The target is the putative ribosomal protein YlxQ from Eubacteriales: MLLNRDAANLLGLMVRAGALVSGSQVLPAVRQKQAVLVLLASDSSQGTQKQVTDKCHYYQVECLMVEDSEALSTAIGKHNRKSVAILNAGFAKKLKEKLGVGEENGETK

The starting design is an 87-residue minibinder: SRAEDDARDLIRTGFRVIREAQQLIRQNARNGRTGGLPEKARRLERLAADHERNNETFKRDGPSPELESAVTDVLEELHQLLNELEA

Computed backbone of the complex, before any changes:
């Protein structure tokens, strides 16, 4: 899914709030149950995607694929970031709303 | 609880961002960057009042999904205001 302007602005707010970690801090945050949502760049390597998604699955942390690592890195004021971990449930929920993730495929009835 | 800690952190963040916006308003006024500044100051006052009201609700009633949504809505508007002040 595309990292739209509203989602990017919200990520910037999370940085100000200290509610987001990136880079080498992501998997420790997942393992320590600090992370409530992980964003993973779709242009990361297959090895990285497998490592991150397997770890998130093991610790029961939701993981969303976003396009792309440049957009993700720019949104948080960093370079070369392939993933971020969101540490606050309210921000995670609002981010998913901005990405449209709360919508089910085909709007079931 | 985690929910109380999360809400308290969001509220603390809001007060910090309000102080940052106040400082930026003063800096912009001093630097002659005054276009739209009175309107931005009024927006900040409204958002600060909303944030204080949310804090009072938190103290009285504790965390809730409705409170968390209200607080994050204010934080988003504060962040947008900061971006405008920093441009």
């Amino acid at each position: 899914m595309l990292l739209n302007r509203d989602a990017a602005n919200l990520l910037g707010l999370m940085v100000r709030a200290g509610a987001l970690v990136s880079g080498s801090q992501v998997l420790p945050a997942v393992r320590q149950k600090q992370a409530v949502l992980v964003l993973l760049a779709s242009d990361s390597s297959q090895g990285t995607q497998k490592q991150v998604t397997d770890k998130c699955h093991y610790y029961q942390v939701e993981c969303l694929m976003v396009e792309d690592s440049e957009a993700l890195s720019t949104a948080i004021g960093k370079h070369n970031r392939k993933s971020v971990a969101i540490l606050n449930a309210g921000f995670a929920k609002k981010l998913k709303e901005k990405l449209g993730v709360g919508e089910e495929n085909g709007e079931t009835k | 609880s985690r929910a109380e800690d999360d809400a308290r952190d969001l509220i603390r963040t809001g007060f910090r961002v309000i102080r940052e916006a106040q400082q930026l308003i003063r800096q912009n006024a001093r630097n002659g960057r005054t276009g739209g500044l009175p309107e931005k100051a009024r927006r900040l006052e409204r958002l600060a009042a909303d944030h204080e009201r949310n804090n009072e609700t938190f103290k009285r009633d504790g965390p809730s999904p409705e409170l968390e949504s209200a607080v994050t809505d204010v934080l988003e508007e504060l962040h947008q205001l900061l971006n405008e002040l920093e441009a």

The target site includes two helical stretches, one with L10, G12, L13, R16 and A17, the other with A89, G90, F91, K93 and K94. Loops contribute K33, Q34, L87 and N88. Every structure and outcome here is computed, not measured. The starting design has no reliably modelled position on the target. All mutations are in the binder, each made on the best design so far.

## Candidate 1: D6L

Does D6L, in helix 1, improve binding?

Prediction: No, a regression. Neither version docks convincingly, so contacts cannot explain the drop.

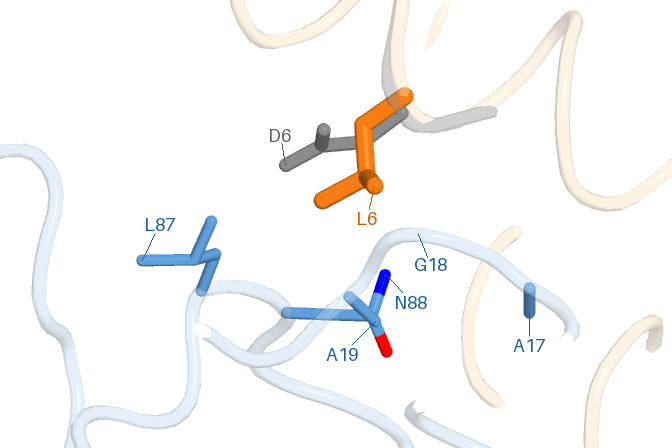
D6L near target L87 and N88, with the old binder overlaid on the new pose, the old side chain gray, the new one orange and target residues blue. Dashes in these pictures mark polar contacts in a single prediction; the description keeps to bonds found in a majority of the models.

## Candidate 2: L82I

Quick check on L82I, in helix 3: gain, loss or wash?

Prediction: Loss. Isoleucine suits helices less well than leucine, but with both poses uncertain, the cause is unclear.

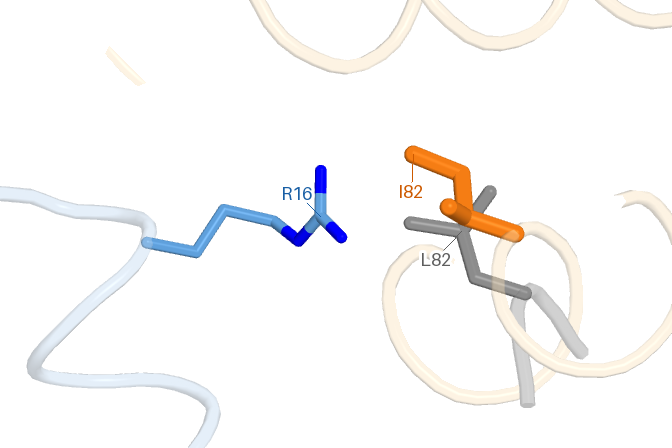
L82I beside target R16.

## Candidate 3: R16I

What happens to binding with R16I, in helix 1?

Prediction: It likely goes down. A charged side chain becomes hydrophobic, but there is still no dependable pose to interpret. The starting design stays.

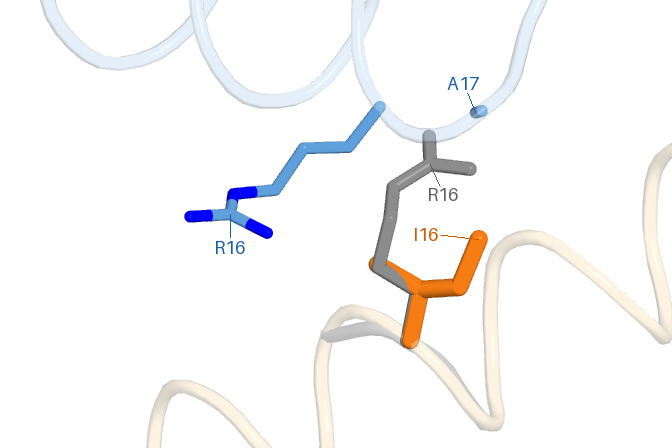
R16I near target R16 and A17, with the old binder overlaid on the new pose.

## Candidate 4: E68A

Would E68A, in helix 3, bind better or worse than the best design so far?

Prediction: Better. The binder now takes a defined position, although A68 makes no lasting contact with the target. The benefit may be indirect, through removing a charge or steadying the helix. E68A is carried forward.

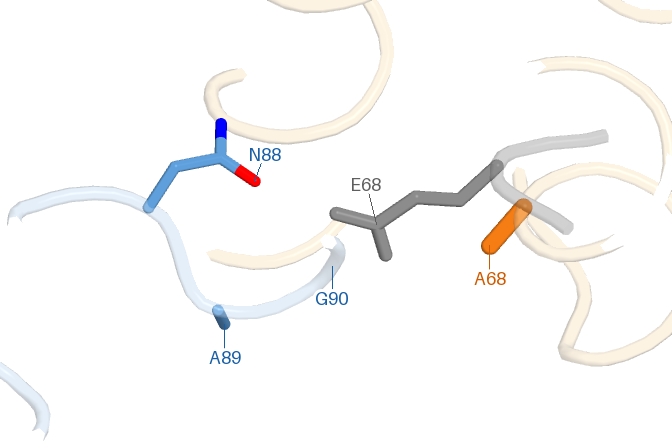
E68A near target N88, A89 and G90.

## Candidate 5: E76L/L82M

Is E76L/L82M, both in helix 3, an improvement?

Prediction: Yes, a large one. Binder E76 lay against target L10 and formed a salt bridge with K98; leucine trades that bridge for hydrophobic contact with target L13. M82 rests against target R16, as L82 did. Elsewhere, binder S69 gains a hydrogen bond to target K94, and binder E20 loses its salt bridge to target R16. Both mutations are kept, and this candidate cannot divide the credit.

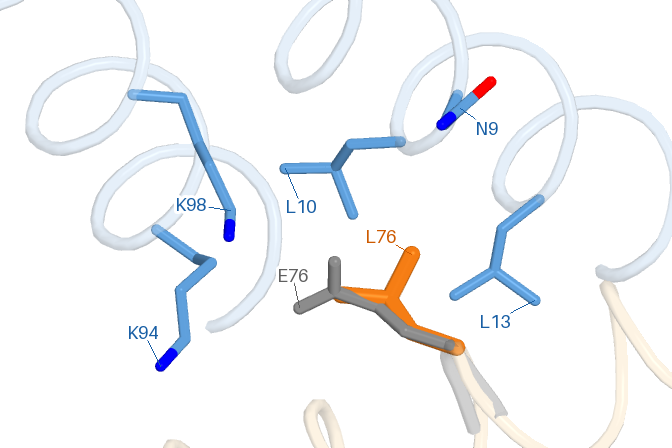
E76L among target L10, L13 and K98.

## Candidate 6: T72H/E86Q

T72H/E86Q, both in helix 3: gain, loss or wash?

Prediction: A large loss. Binder T72 sat against target F91 and K94, while binder E86 paired with target R16. With a polar ring at 72 and no charge at 86, the pose becomes uncertain. Either mutation could be responsible.

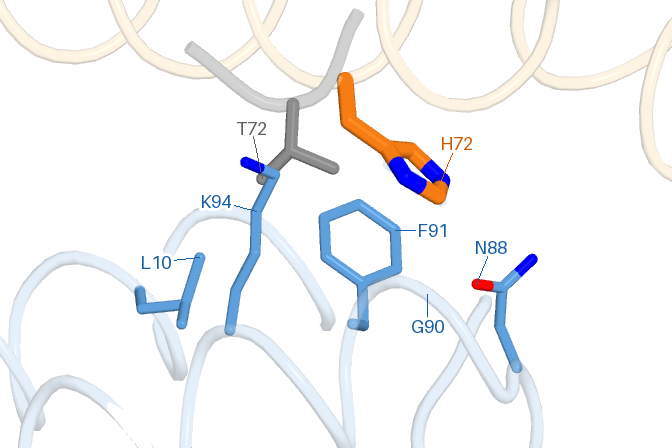
T72H near target G90, F91 and K94.

## Candidate 7: L75F

How does binding respond to L75F, in helix 3?

Prediction: It likely falls sharply. Binder L75 nestled against target L13 and F91, and with phenylalanine the binder no longer docks reliably. The rigid ring may be too bulky here.

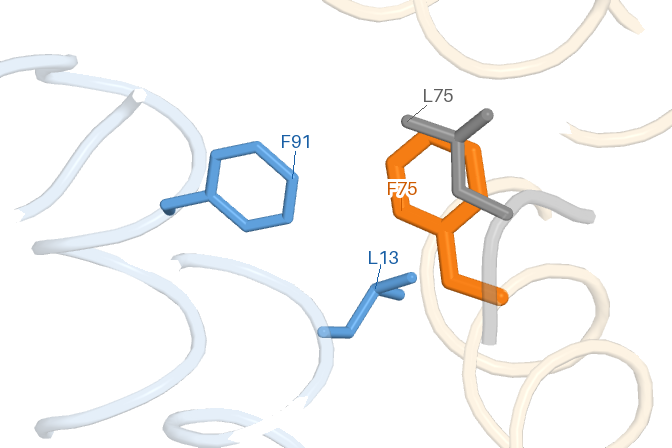
L75F beside target L13 and F91.

## Candidate 8: T72I

Does T72I bind better or worse than the best design so far?

Prediction: Better. Isoleucine keeps threonine's contacts with target F91 and K94 and also reaches G90. A larger, nonpolar side chain plausibly covers this patch more fully. That appears to outweigh two lost contacts, binder L75 with target F91 and the hydrogen bond from binder H79 to the target's L13 backbone. T72I is kept.

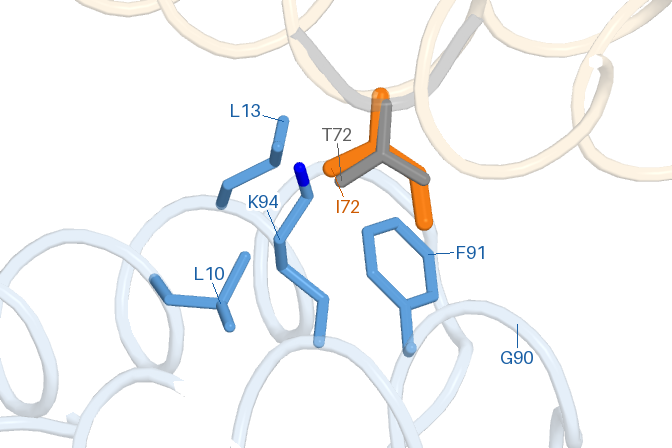
T72I against target G90, F91 and K94.

## Candidate 9: D6L

On the current design, does D6L improve binding?

Prediction: No, a large regression. Binder D6 lay against target N88, bonded to it through a backbone hydrogen bond, and also hydrogen-bonded to the A89 backbone. Leucine only grazes N88, and binder L10 loses contact with it too. This spot seems to need a small hydrogen-bond acceptor.

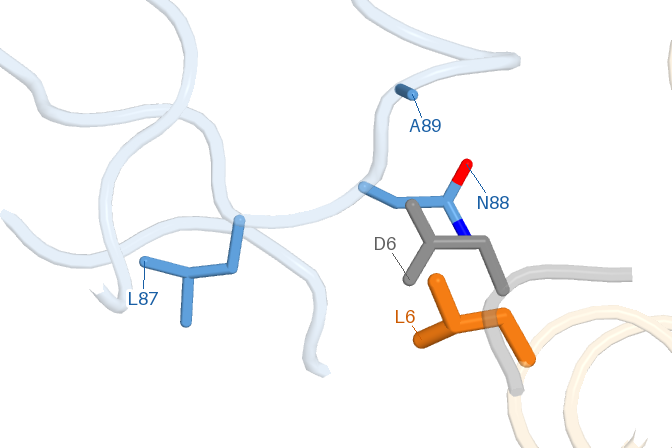
D6L near target L87, N88 and A89.

## Candidate 10: R2K

Is R2K, in helix 1, a gain, a loss or a wash?

Prediction: A wash. Binder R2 hydrogen-bonds to the backbone of target K33, Q34 and L87. Lysine keeps only the L87 bond, which, with its positive charge, is apparently enough. R2 stays.

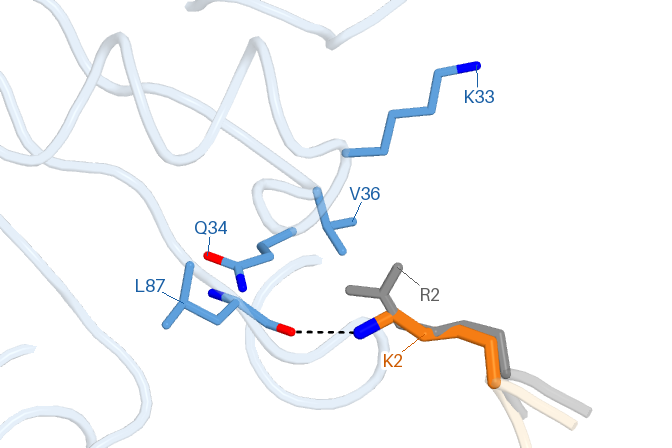
R2K near target K33, Q34 and L87.

## Candidate 11: L76E

What happens to binding with the reversion L76E?

Prediction: It likely stays put. Glutamate gives up target L13 but still touches L10 and restores the K98 salt bridge, while binder H79 regains its bond to the target's L13 backbone. The even trade hints that L82M mattered more in candidate 5, though T72I has since changed the background. L76 stays.

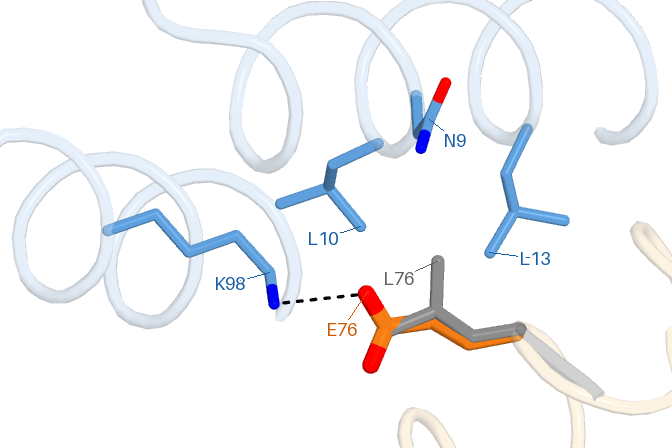
L76E among target L10, L13 and K98.

## Candidate 12: R2S

Would R2S bind better or worse than the best design so far?

Prediction: Much worse. Serine holds none of arginine's bonds to target K33, Q34 and L87, and the returning bond from binder H79 to the target's L13 backbone does not compensate. Since lysine is tolerated, position 2 probably needs a long, positively charged donor.

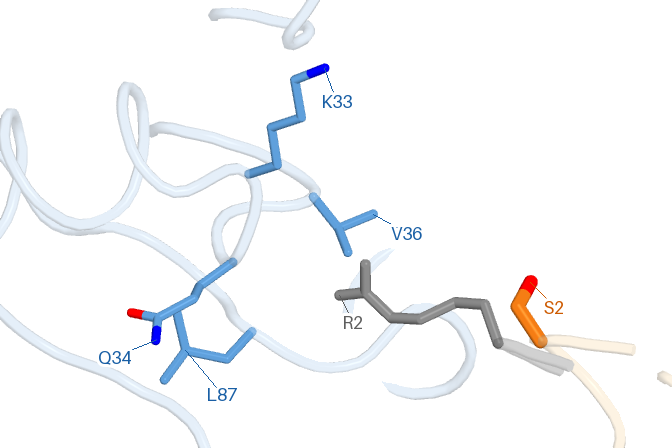
R2S near target K33, Q34 and L87.

## Candidate 13: E86Y

Does E86Y represent an improvement?

Prediction: No, binding is neither better nor worse. Tyrosine only brushes target R16, where glutamate formed a salt bridge, so that bridge seems to contribute little. E86 stays.

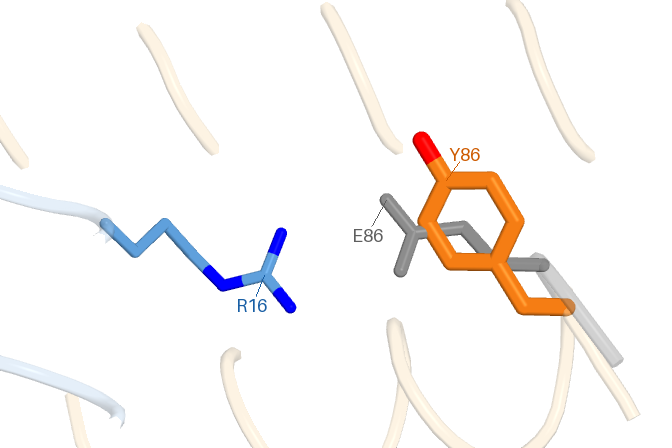
E86Y beside target R16.

## Candidate 14: L10F/D73E

Quick check on L10F/D73E, in helices 1 and 3: gain, loss or wash?

Prediction: A large loss. Binder residue 10 shifts from target N88 and F91 to G90 and F91. At 73, the salt bridge to target K94 gives way to a glancing contact with K98. Binder R2 also loses its bonds to target Q34 and L87, and binder D6 its backbone bond to N88. The larger side chains may displace helix 1, but neither can be blamed alone.

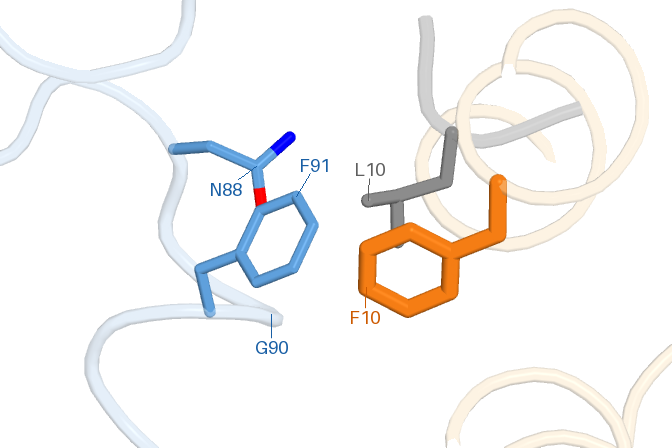
L10F near target N88, G90 and F91.

## Candidate 15: I72A

What does I72A do to binding?

Prediction: It likely drops steeply. Alanine still touches target K94 but loses G90 and F91. Binder L75 regains target F91 and binder H79 its bond to the L13 backbone, yet these fall short. Isoleucine beats both threonine and alanine, suggesting that filling this spot with nonpolar bulk matters.

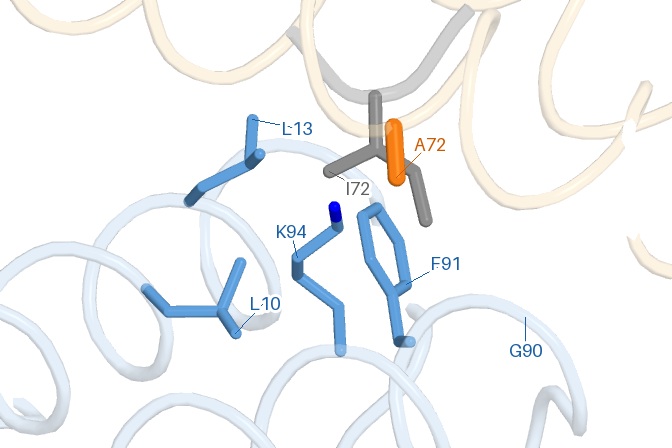
I72A near target G90, F91 and K94.

## Candidate 16: L75Y

Does L75Y bind better or worse than the best design so far?

Prediction: Much worse. Leucine lay against target L13, whereas tyrosine leaves the binder without a trustworthy pose. As with phenylalanine, there seems to be no room for a ring.

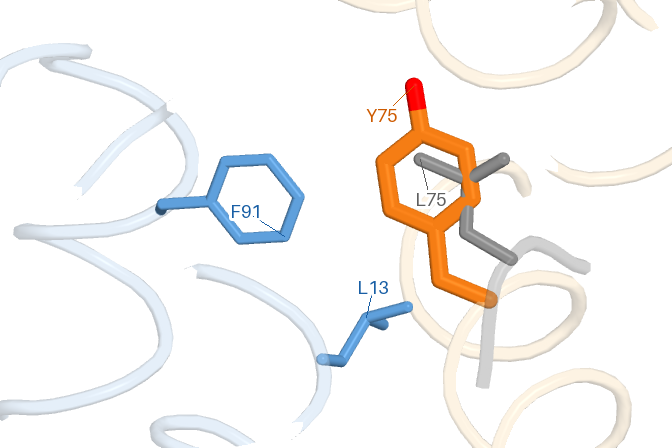
L75Y beside target L13 and F91.

## Candidate 17: L75K

Is L75K an improvement?

Prediction: No, a large regression. Lysine touches target L13 just as leucine does, so the contacts alone do not explain it. Placing a charge against this hydrophobic surface is probably costly.

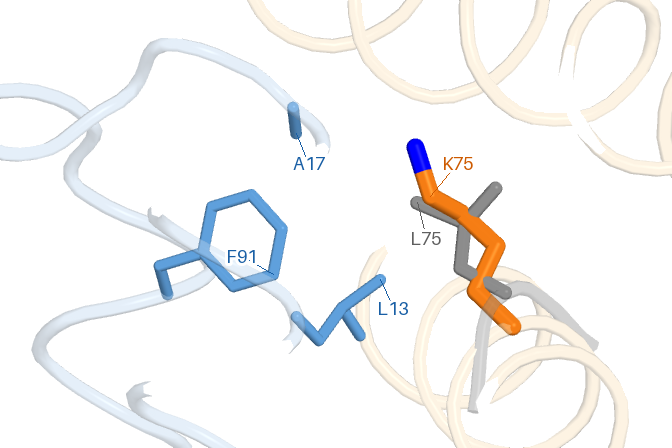
L75K near target L13, A17 and F91.

## Candidate 18: E86H

E86H: gain, loss or wash?

Prediction: Wash. Histidine drops the salt bridge to target R16 and makes no persistent contact. With two replacements tolerated at 86, T72H becomes the likelier cause of candidate 6's loss, though it was never tried alone. E86 stays.

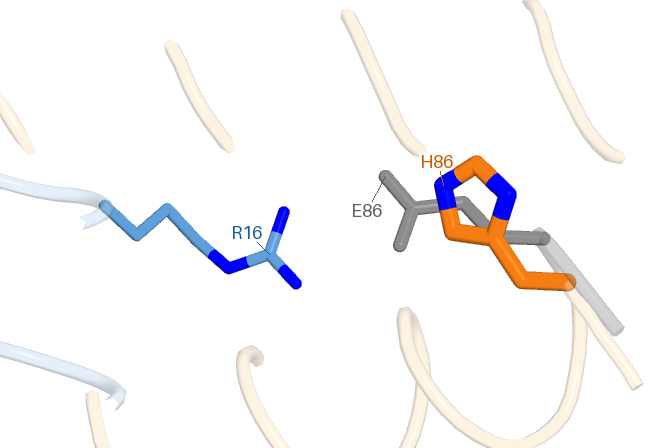
E86H beside target R16.

## What the target wants

The best design overall is candidate 8, carrying E68A/T72I/E76L/L82M. It has a confidently modelled interface and is predicted to bind far better than the start.

Final sequence: SRAEDDARDLIRTGFRVIREAQQLIRQNARNGRTGGLPEKARRLERLAADHERNNETFKRDGPSPELASAVIDVLLELHQLMNELEA

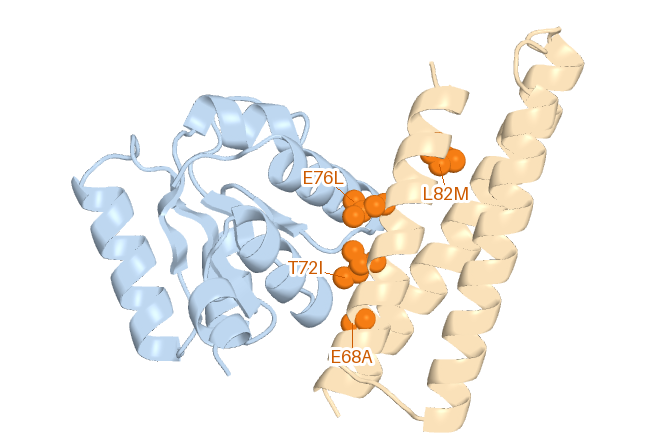
The final complex, with the target pale blue, the binder pale orange and the side chains that differ from the start as orange spheres.

The predictions favor aliphatic side chains of fitting size on the target's hydrophobic patch: binder I72 on target G90, F91 and K94, and binder L75 on target L13. Avoid shrinking 72, or putting an aromatic ring or a lysine at 75.

On helix 1, they favor polar groups that reach the target's backbone: arginine or lysine at binder position 2, bonding to target L87, and aspartate at 6, against target N88 and A89. Serine at 2 and leucine at 6 are both costly. Binder L10, on target N88 and F91, and binder D73, paired with target K94, are best left alone, although they were only changed together.

Alanine is favored over glutamate at binder position 68, despite making no steady contact. Methionine at 82, against target R16, is worth keeping, though its effect was never isolated. There is more freedom at 76, where leucine and glutamate are predicted to do about equally well, and at 86, where the salt bridge to target R16 appears dispensable.